User: The target is a nucleotide kinase from Acholeplasmataceae: MITIVTGKINEGKTTALKLMYHEDKKGDGFIAIKKMDGTNVHSFLATKLSTKEQKVLMLHKNYYSESFISTGKIGPYLINLFTLSWVEKSIEKMIKKKVEPIYLDEIGALELDGHGYDRILNKIIEANLDLIVTTRSDLLEKIKEHYNLKDVKVIEVSR

The starting nanobody, numbered sequentially like the target, is: QVQLQESGGGLVQAGGSLRLSCAASGSSVSDYIVGWYRQAPGKLRELVAAIFTSGRTHYADSVKGRFTISRDNAKNTVYLQMNSLKAEDTAVYYCNAARKRGNKLNFYWGQGTQVTVSS

Folding the sequences together gives this model.
Amino acid sequence: MITIVTGKINEGKTTALKLMYHEDKKGDGFIAIKKMDGTNVHSFLATKLSTKEQKVLMLHKNYYSESFISTGKIGPYLINLFTLSWVEKSIEKMIKKKVEPIYLDEIGALELDGHGYDRILNKIIEANLDLIVTTRSDLLEKIKEHYNLKDVKVIEVSR
Amino acid sequence: QVQLQESGGGLVQAGGSLRLSCAASGSSVSDYIVGWYRQAPGKLRELVAAIFTSGRTHYADSVKGRFTISRDNAKNTVYLQMNSLKAEDTAVYYCNAARKRGNKLNFYWGQGTQVTVSS
Repeated sequence: MITIVTGKINEGKTTALKLMYHEDKKGDGFIAIKKMDGTNVHSFLATKLSTKEQKVLMLHKNYYSESFISTGKIGPYLINLFTLSWVEKSIEKMIKKKVEPIYLDEIGALELDGHGYDRILNKIIEANLDLIVTTRSDLLEKIKEHYNLKDVKVIEVSR
Repeated sequence: QVQLQESGGGLVQAGGSLRLSCAASGSSVSDYIVGWYRQAPGKLRELVAAIFTSGRTHYADSVKGRFTISRDNAKNTVYLQMNSLKAEDTAVYYCNAARKRGNKLNFYWGQGTQVTVSS
């Protein structure tokens, strides 16, 4: 079963994923944790649910350093190739071991463009494993179309 | 629909204890996943503990063994017993109730209560 948790920005989609994971205590996956510098967003960390291991996936360009290797950007954020590869390899292991549901947070414009998590999402879907993703409500219909999702459970989050 | 009122915060010395209360009105608290969240200055709000409709509980690693969440359905109240308090527990603590009806998941937040742990 594929479940899409949807809602507006900052409406609790990641909180919903965490509650679902901790209630069921099954599966594994990745959530996005925002790191702040005062009132400014510094970065988004990909965080593995089972281990809590974190790596910077997206860094605001104002905090760029030479140690950060980028493979792309979305808005003001630079995307870390090594972190993306780590997430993809981790999920490939989950697929091989039939770990489900697989949680994957913050699916949106990158994936609609064939980037970000698009490749690994297609692999999960092809494996016919239970998948739980978040997406913004204004992208919901585009995400359904992009992955040809016909029989999906949608949970709408609001505050 | 549900309204939440936190109480029990205050100033306490390290090693001390506090009991936070989240009183619900407008709906039965047993129909909700109820969580305690905290937010320290300059940090994002984090889940501290949750009690699910089944009665099962979850705790953040940083508080496991020190904090206990419980529900009293007769008083329509969820509690957070906080023992062995540390300076890093200083935060505004928020109660949240979450309920899924059909395909909608609604969050309801209290206004928060300040907990300050002095050394």

Reply: All the structures and binding effects discussed here are predicted by computation, not measured.

User: The binder's F107, in CDR3, rests against target G12, T15, A16 and V157, and its backbone hydrogen-bonds to that of S158. Would F107G disrupt binding?

Reply: Yes, binding is predicted to be severely disrupted. The mutant has no reliable placement on the target. Glycine removes the ring that spans the target's helix and strand, and its flexibility probably also loosens the backbone pairing. The starting design remains the template, the best design so far and the base for the next mutation.

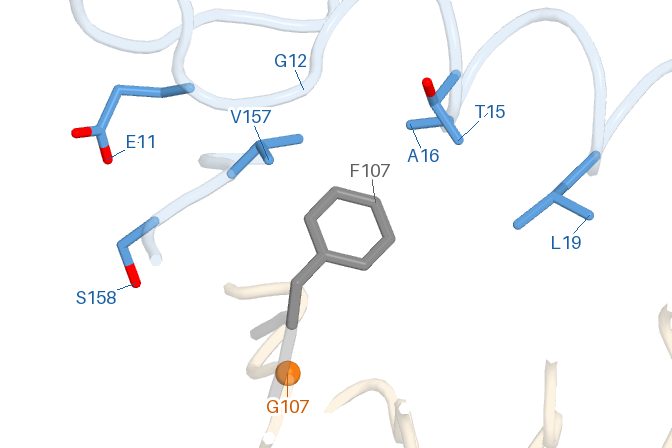
F107G beside target G12, T15, A16, V157 and S158, with the old side chain in gray, the new residue in orange and target residues in blue. Each close-up shows one of several predicted models, with close polar atoms joined by dashes; the text follows the consensus of the predictions, so the two can differ.

User: K104, also in CDR3, forms a salt bridge with target E156. Would the nanobody bind better or worse after K104Y?

Reply: Worse, according to the prediction. Tyrosine lies against E156, but the salt bridge is gone. A neutral ring is probably a poorer neighbour for this acidic residue than a positive side chain. The template keeps K104.

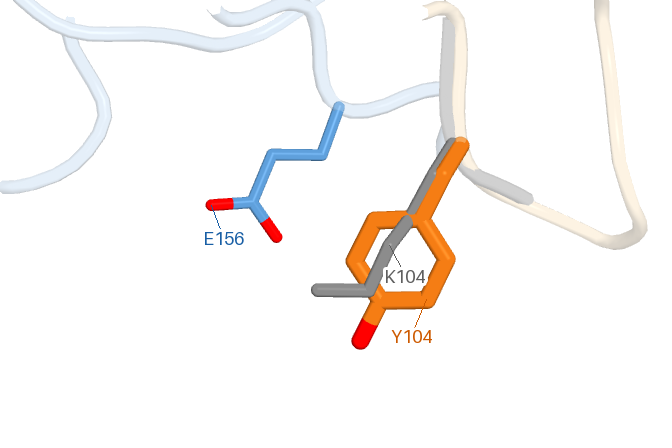
K104Y next to target E156.

User: In CDR1, I33 touches L19 on the target's helix. Could you say whether I33L is a favourable change?

Reply: No, it is predicted to be very unfavourable. No dependable binding arrangement emerges, although leucine is just as large and similarly hydrophobic. Isoleucine's branching next to the backbone may matter for local shape, but the contact with L19 hardly explains so large a loss. I33 stays.

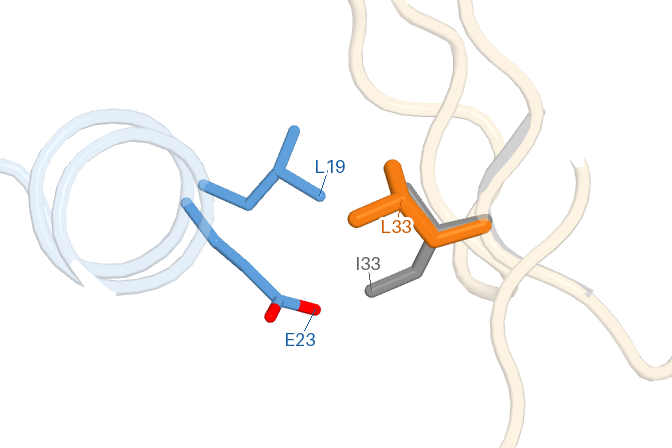
I33L, overlaid on the earlier design's pose, with target L19 and E23.

User: F52 in CDR2 lies against H22 and E23 of the same target helix. Would F52L leave the nanobody binding any differently from the template?

Reply: Yes, it is expected to bind far more weakly. The mutant's position on the target becomes uncertain. Leucine keeps the hydrophobic character, so the breadth and flat face of the ring are probably what this site needs. The mutation is dropped.

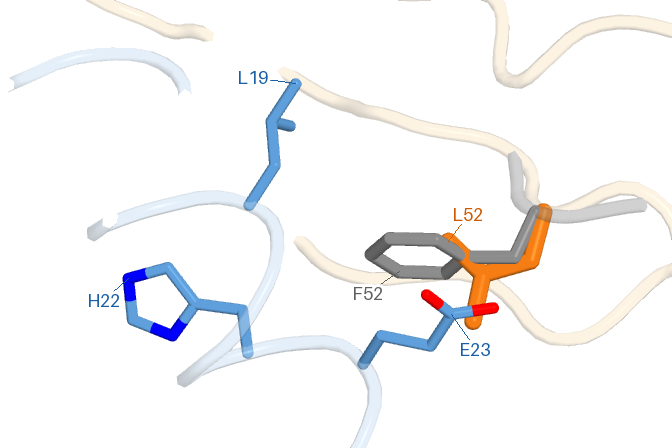
F52L, superimposed on the earlier design's pose, with target L19, H22 and E23.

User: Histidine would keep a ring where the binder's F52 meets target H22 and E23. Briefly: F52H and binding?

Reply: Greatly impairs it, in the prediction. Again there is no trustworthy bound structure. A flat ring alone seems insufficient, perhaps because histidine is smaller and more polar than phenylalanine. F52 is retained.

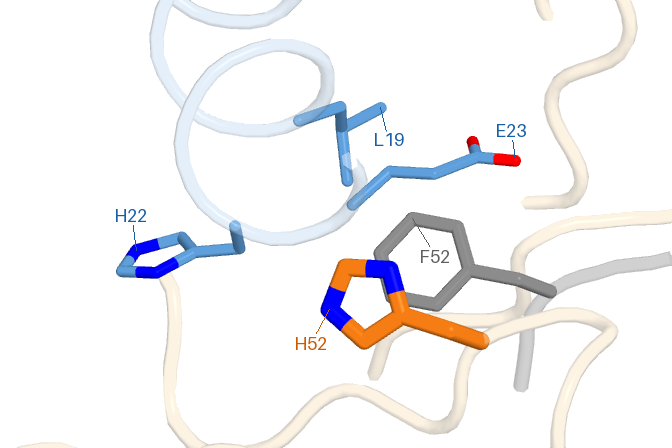
F52H alongside target L19, H22 and E23.

User: L105 in CDR3 contacts target A16 and V157, while its backbone pairs with E156 and S158 on the target's strand. Would L105F disrupt binding?

Reply: No, it enhances predicted binding. Phenylalanine preserves those contacts and also reaches target L19, M20 and I155. The larger side chain probably fills the hydrophobic space between helix and strand more completely. Elsewhere, binder D61 settles against target K52, and binder I33 eases away from target L19. This mutant becomes the template.

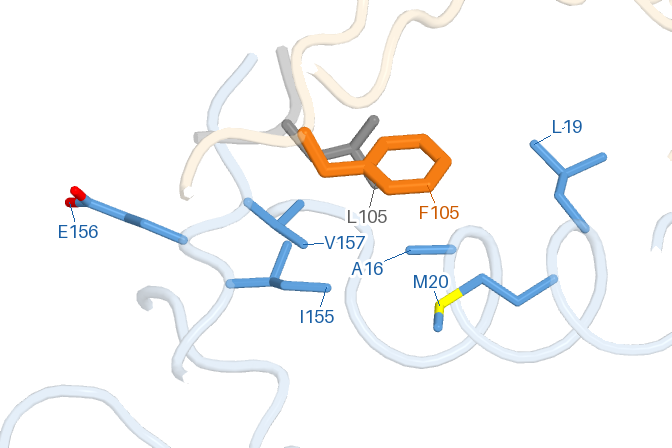
L105F among target A16, L19, M20, I155, E156 and V157.

User: The binder's I33 now only grazes target L19 and E23. Would binding be better or worse after I33H?

Reply: Much worse, as modelled. Histidine rests against E23 and hydrogen-bonds to it, so the contacts alone do not explain the loss. Together with the leucine result, this suggests that isoleucine's particular shape matters, perhaps in supporting the neighbouring binder loops. I33 is kept.

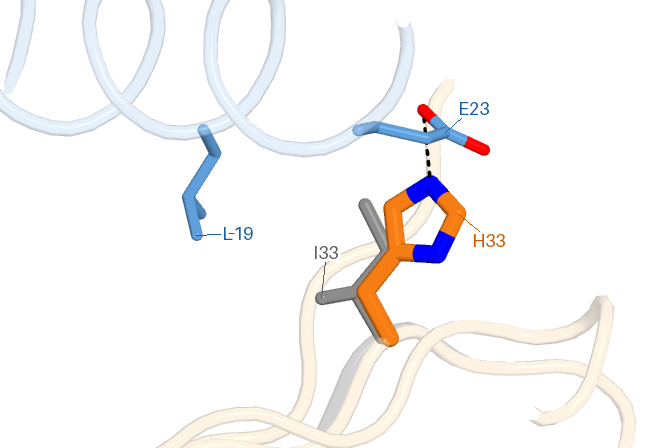
I33H near target L19 and E23.

User: The binder's F52 still sits against target H22 and E23. Could you say whether F52Y is favourable for binding?

Reply: No, the prediction is unfavourable. Tyrosine keeps those contacts and adds a hydrogen bond to the backbone of target L19, a residue that binder F107 now touches too. The added bond may not repay the cost of stripping water from the hydroxyl. The template is unchanged.

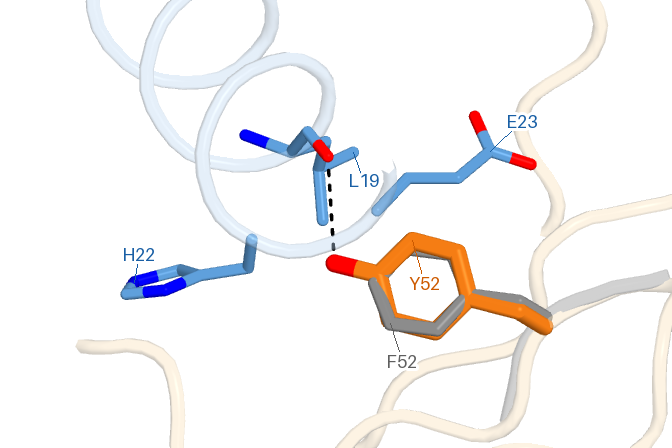
F52Y with target L19, H22 and E23.

User: H58 in CDR2 leans on target H22. Would H58L leave the nanobody binding any differently?

Reply: Yes, it is predicted to bind more strongly. Leucine meets the same H22, and may offer its ring a better nonpolar surface than another histidine does. Binder I33 regains target L19, while close contact is lost between binder D61 and target K52, and between binder F105 and target I155. H58L joins L105F in the template.

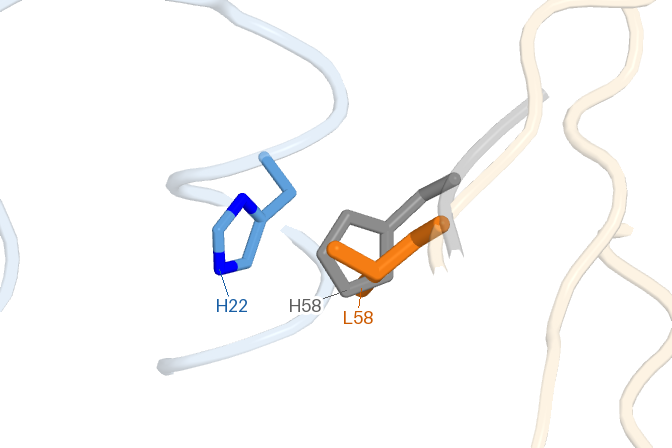
H58L beside target H22.

User: K100 in CDR3 touches target I155, and its positive charge lies near that of target K153. Briefly: K100L and binding?

Reply: Improves it, by the computation. Leucine keeps the hydrophobic contact with I155 without bringing a like charge near K153, which is the likely benefit. In CDR2, binder T53 also comes to rest against target E23 and hydrogen-bonds to it. K100L is carried forward with L105F and H58L.

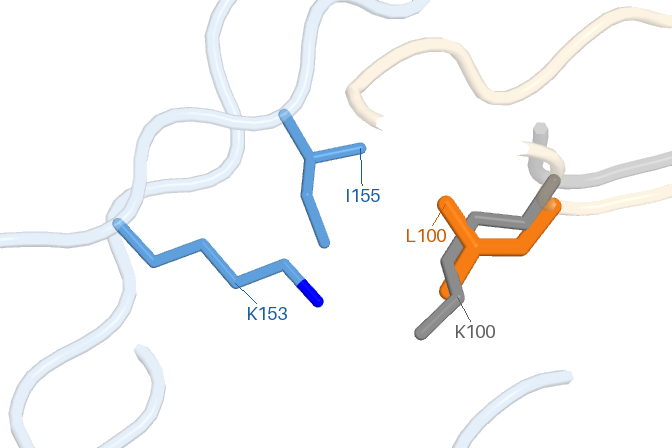
K100L with target K153 and I155.

User: R56 in CDR2 hydrogen-bonds to the backbone of target H22 and lies along target K25. Would R56S disrupt binding?

Reply: No, predicted binding looks undisturbed. Serine gives up the hydrogen bond and scarcely reaches K25. Arginine's contacts may be worth little, or their loss may be offset by removing a positive charge beside a lysine. With no clear gain, the template keeps R56.

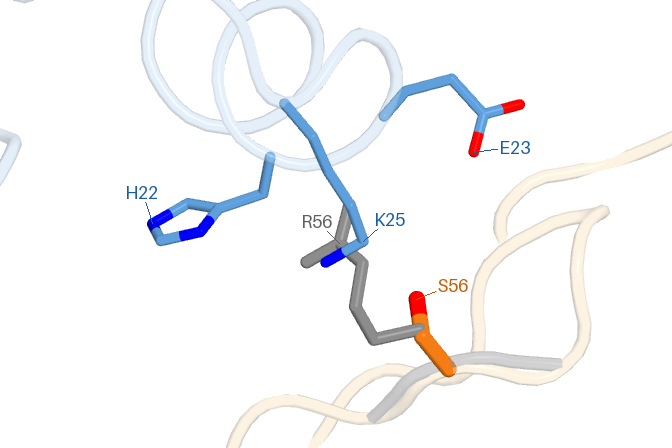
R56S near target H22, E23 and K25.

User: G102 in CDR3 only brushes target K153. Would the nanobody bind better or worse after G102N?

Reply: Neither, it is expected to be similar. Asparagine finds no lasting partner on the target, and binder F107 loses its contact with target R159. The loop seems to have room for a side chain here without gaining anything from it. G102 remains.

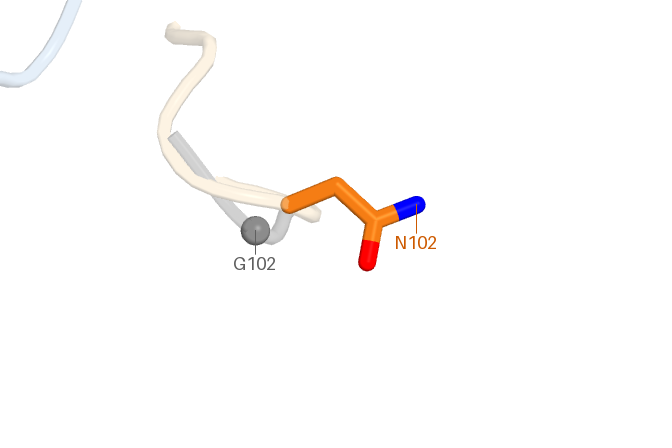
G102N, with no target residue near enough to be shown.

User: In the current template, binder K104 makes only glancing contact with target I155 and E156. Could you say whether K104R is a favourable change?

Reply: It is predicted to be neutral, neither favourable nor harmful. Arginine does form a salt bridge with E156. Given the earlier loss with tyrosine, a positive charge in this neighbourhood may matter more than a fixed pairing, and lysine already supplies one. The template keeps K104.

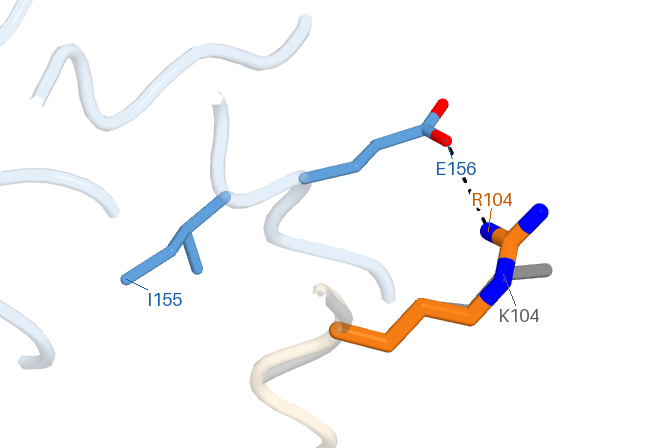
K104R alongside target I155 and E156.

User: The binder's L58 rests on target H22. Would L58S leave binding any different from the template's?

Reply: Yes, modelled binding is weaker. Serine makes no persistent contact with the target, probably because it is too short to cover H22. Since leucine also outperforms histidine, the position appears to reward both reach and nonpolar character. L58 stays.

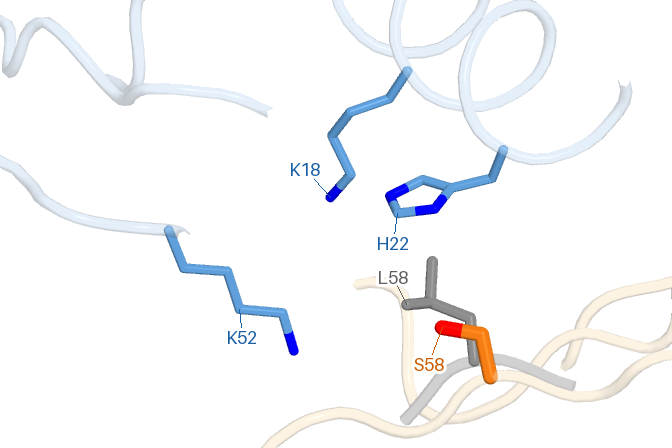
L58S with target K18, H22 and K52.

User: T53 in CDR2 sits against target E23 and hydrogen-bonds to it through both backbone and side chain. Briefly: T53S and binding?

Reply: Essentially no predicted effect. Serine has no stable hold on the target, and binder F107 slips off target R159. The bonds to E23 therefore seem to add little, perhaps because water can satisfy these polar groups about as well. T53 is retained.

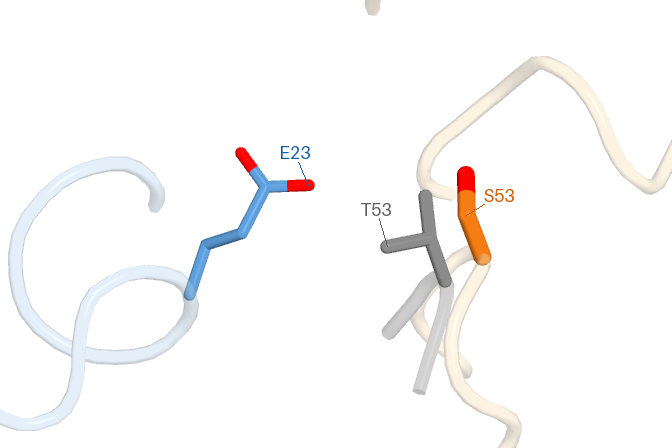
T53S next to target E23.

User: The binder's F52 now touches target L19 as well as H22 and E23. Would F52Y disrupt binding in this template?

Reply: Yes, predicted binding suffers here too. Tyrosine hydrogen-bonds to the backbone of L19 and E23 and still lies against E23, but no longer against L19 or H22. Target E23 also loses its contact with binder I33 and its hydrogen bonds with binder T53. In both templates, the hydroxyl seems to cost more to accommodate than it returns. F52 stays.

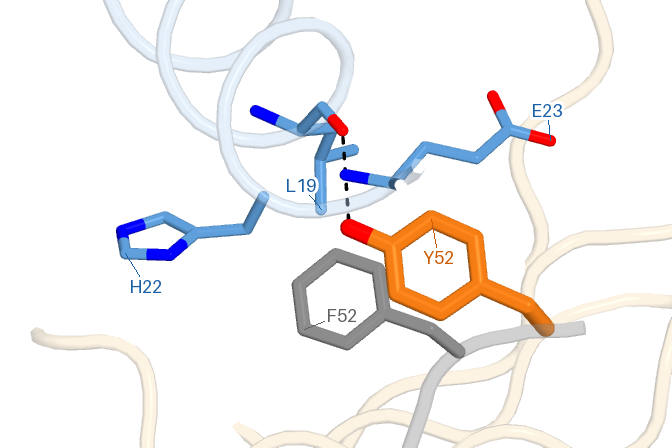
F52Y in the later template, beside target L19, H22 and E23.

User: The binder's F105 nestles among target A16, L19, M20 and V157, with its backbone paired to E156 and S158. Would binding be better or worse after reverting it with F105L?

Reply: Far worse, the prediction indicates. Leucine keeps the backbone pairing and the contacts with A16 and V157, but falls short of L19 and M20. Binder I33 also parts from target L19 and E23, and binder T53 loses its backbone hydrogen bond to E23. The ring probably both fills the hydrophobic space and helps seat the other loops on the helix. F105 is kept.

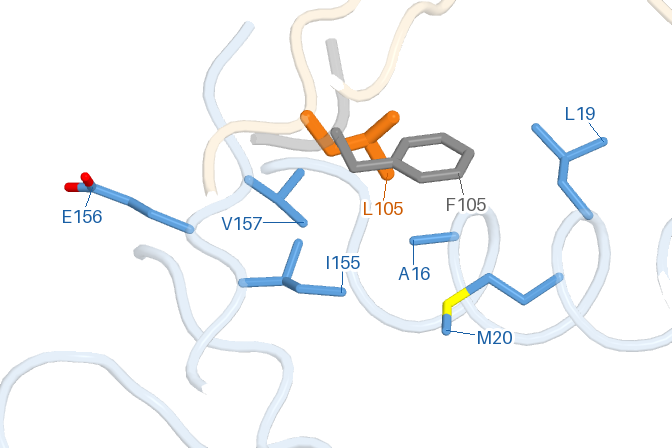
F105L among target A16, L19, M20, I155, E156 and V157.

User: N106 in CDR3 hydrogen-bonds to target S158. Could you say whether N106T is favourable for binding?

Reply: Neutral, as computed. Threonine only skims S158, and the hydrogen bond disappears. That bond is probably dispensable because the flanking binder residues, F105 and F107, already hold S158 through the backbone. The template keeps N106.

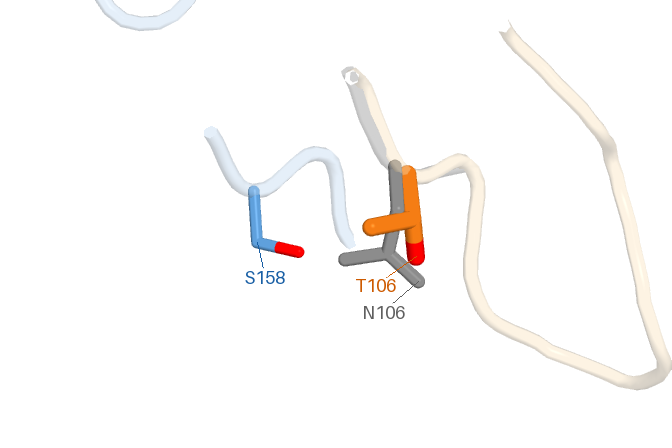
N106T beside target S158.

User: Which design is best overall?

Reply: The template carrying H58L, K100L and L105F. It is predicted to bind far better than the starting nanobody, and its interface is modelled with confidence.

Its sequence is: QVQLQESGGGLVQAGGSLRLSCAASGSSVSDYIVGWYRQAPGKLRELVAAIFTSGRTLYADSVKGRFTISRDNAKNTVYLQMNSLKAEDTAVYYCNAARLRGNKFNFYWGQGTQVTVSS

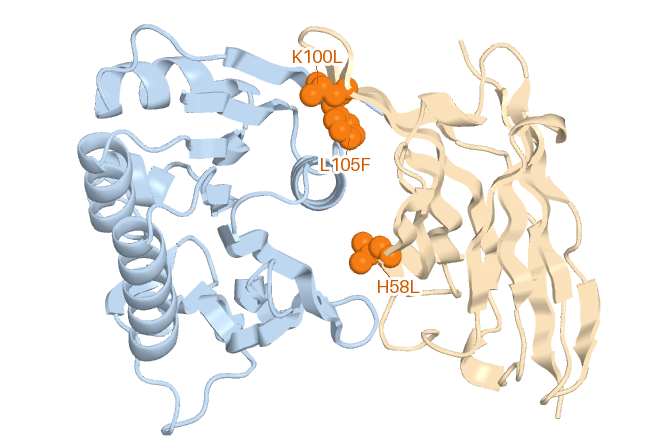
The whole final complex, with the target in pale blue, the binder in pale orange and the side chains from H58L, K100L and L105F as orange spheres.

User: What does this target want from a binder?

Reply: The predictions favour a CDR3 whose backbone, at N103, F105 and F107, pairs with the target's strand at E156 and S158, while large hydrophobic side chains fill the space between that strand and the helix. Binder F105 reaches target A16, L19, M20 and V157, and binder F107 covers target G12, T15, A16 and V157. Nearby, leucine suits binder position 100, against target I155, and a positive side chain suits position 104, near target E156.

Along the helix, they favour isoleucine at binder position 33, phenylalanine at 52 and leucine at 58, which together meet target L19, H22 and E23. Shape seems crucial at 33 and 52, where even close chemical relatives weaken predicted binding. Binder positions 53, 56, 102 and 106 tolerate the mutations tried without benefiting from them.

The predictions argue against shrinking the binder's side chains at 52, 58, 105 or 107, placing a positive charge beside target K153, or replacing the charge at binder position 104 with a neutral ring. They also discourage adding polar groups at binder positions 33 and 52, where new hydrogen bonds come with weaker predicted binding than well-fitted nonpolar side chains give.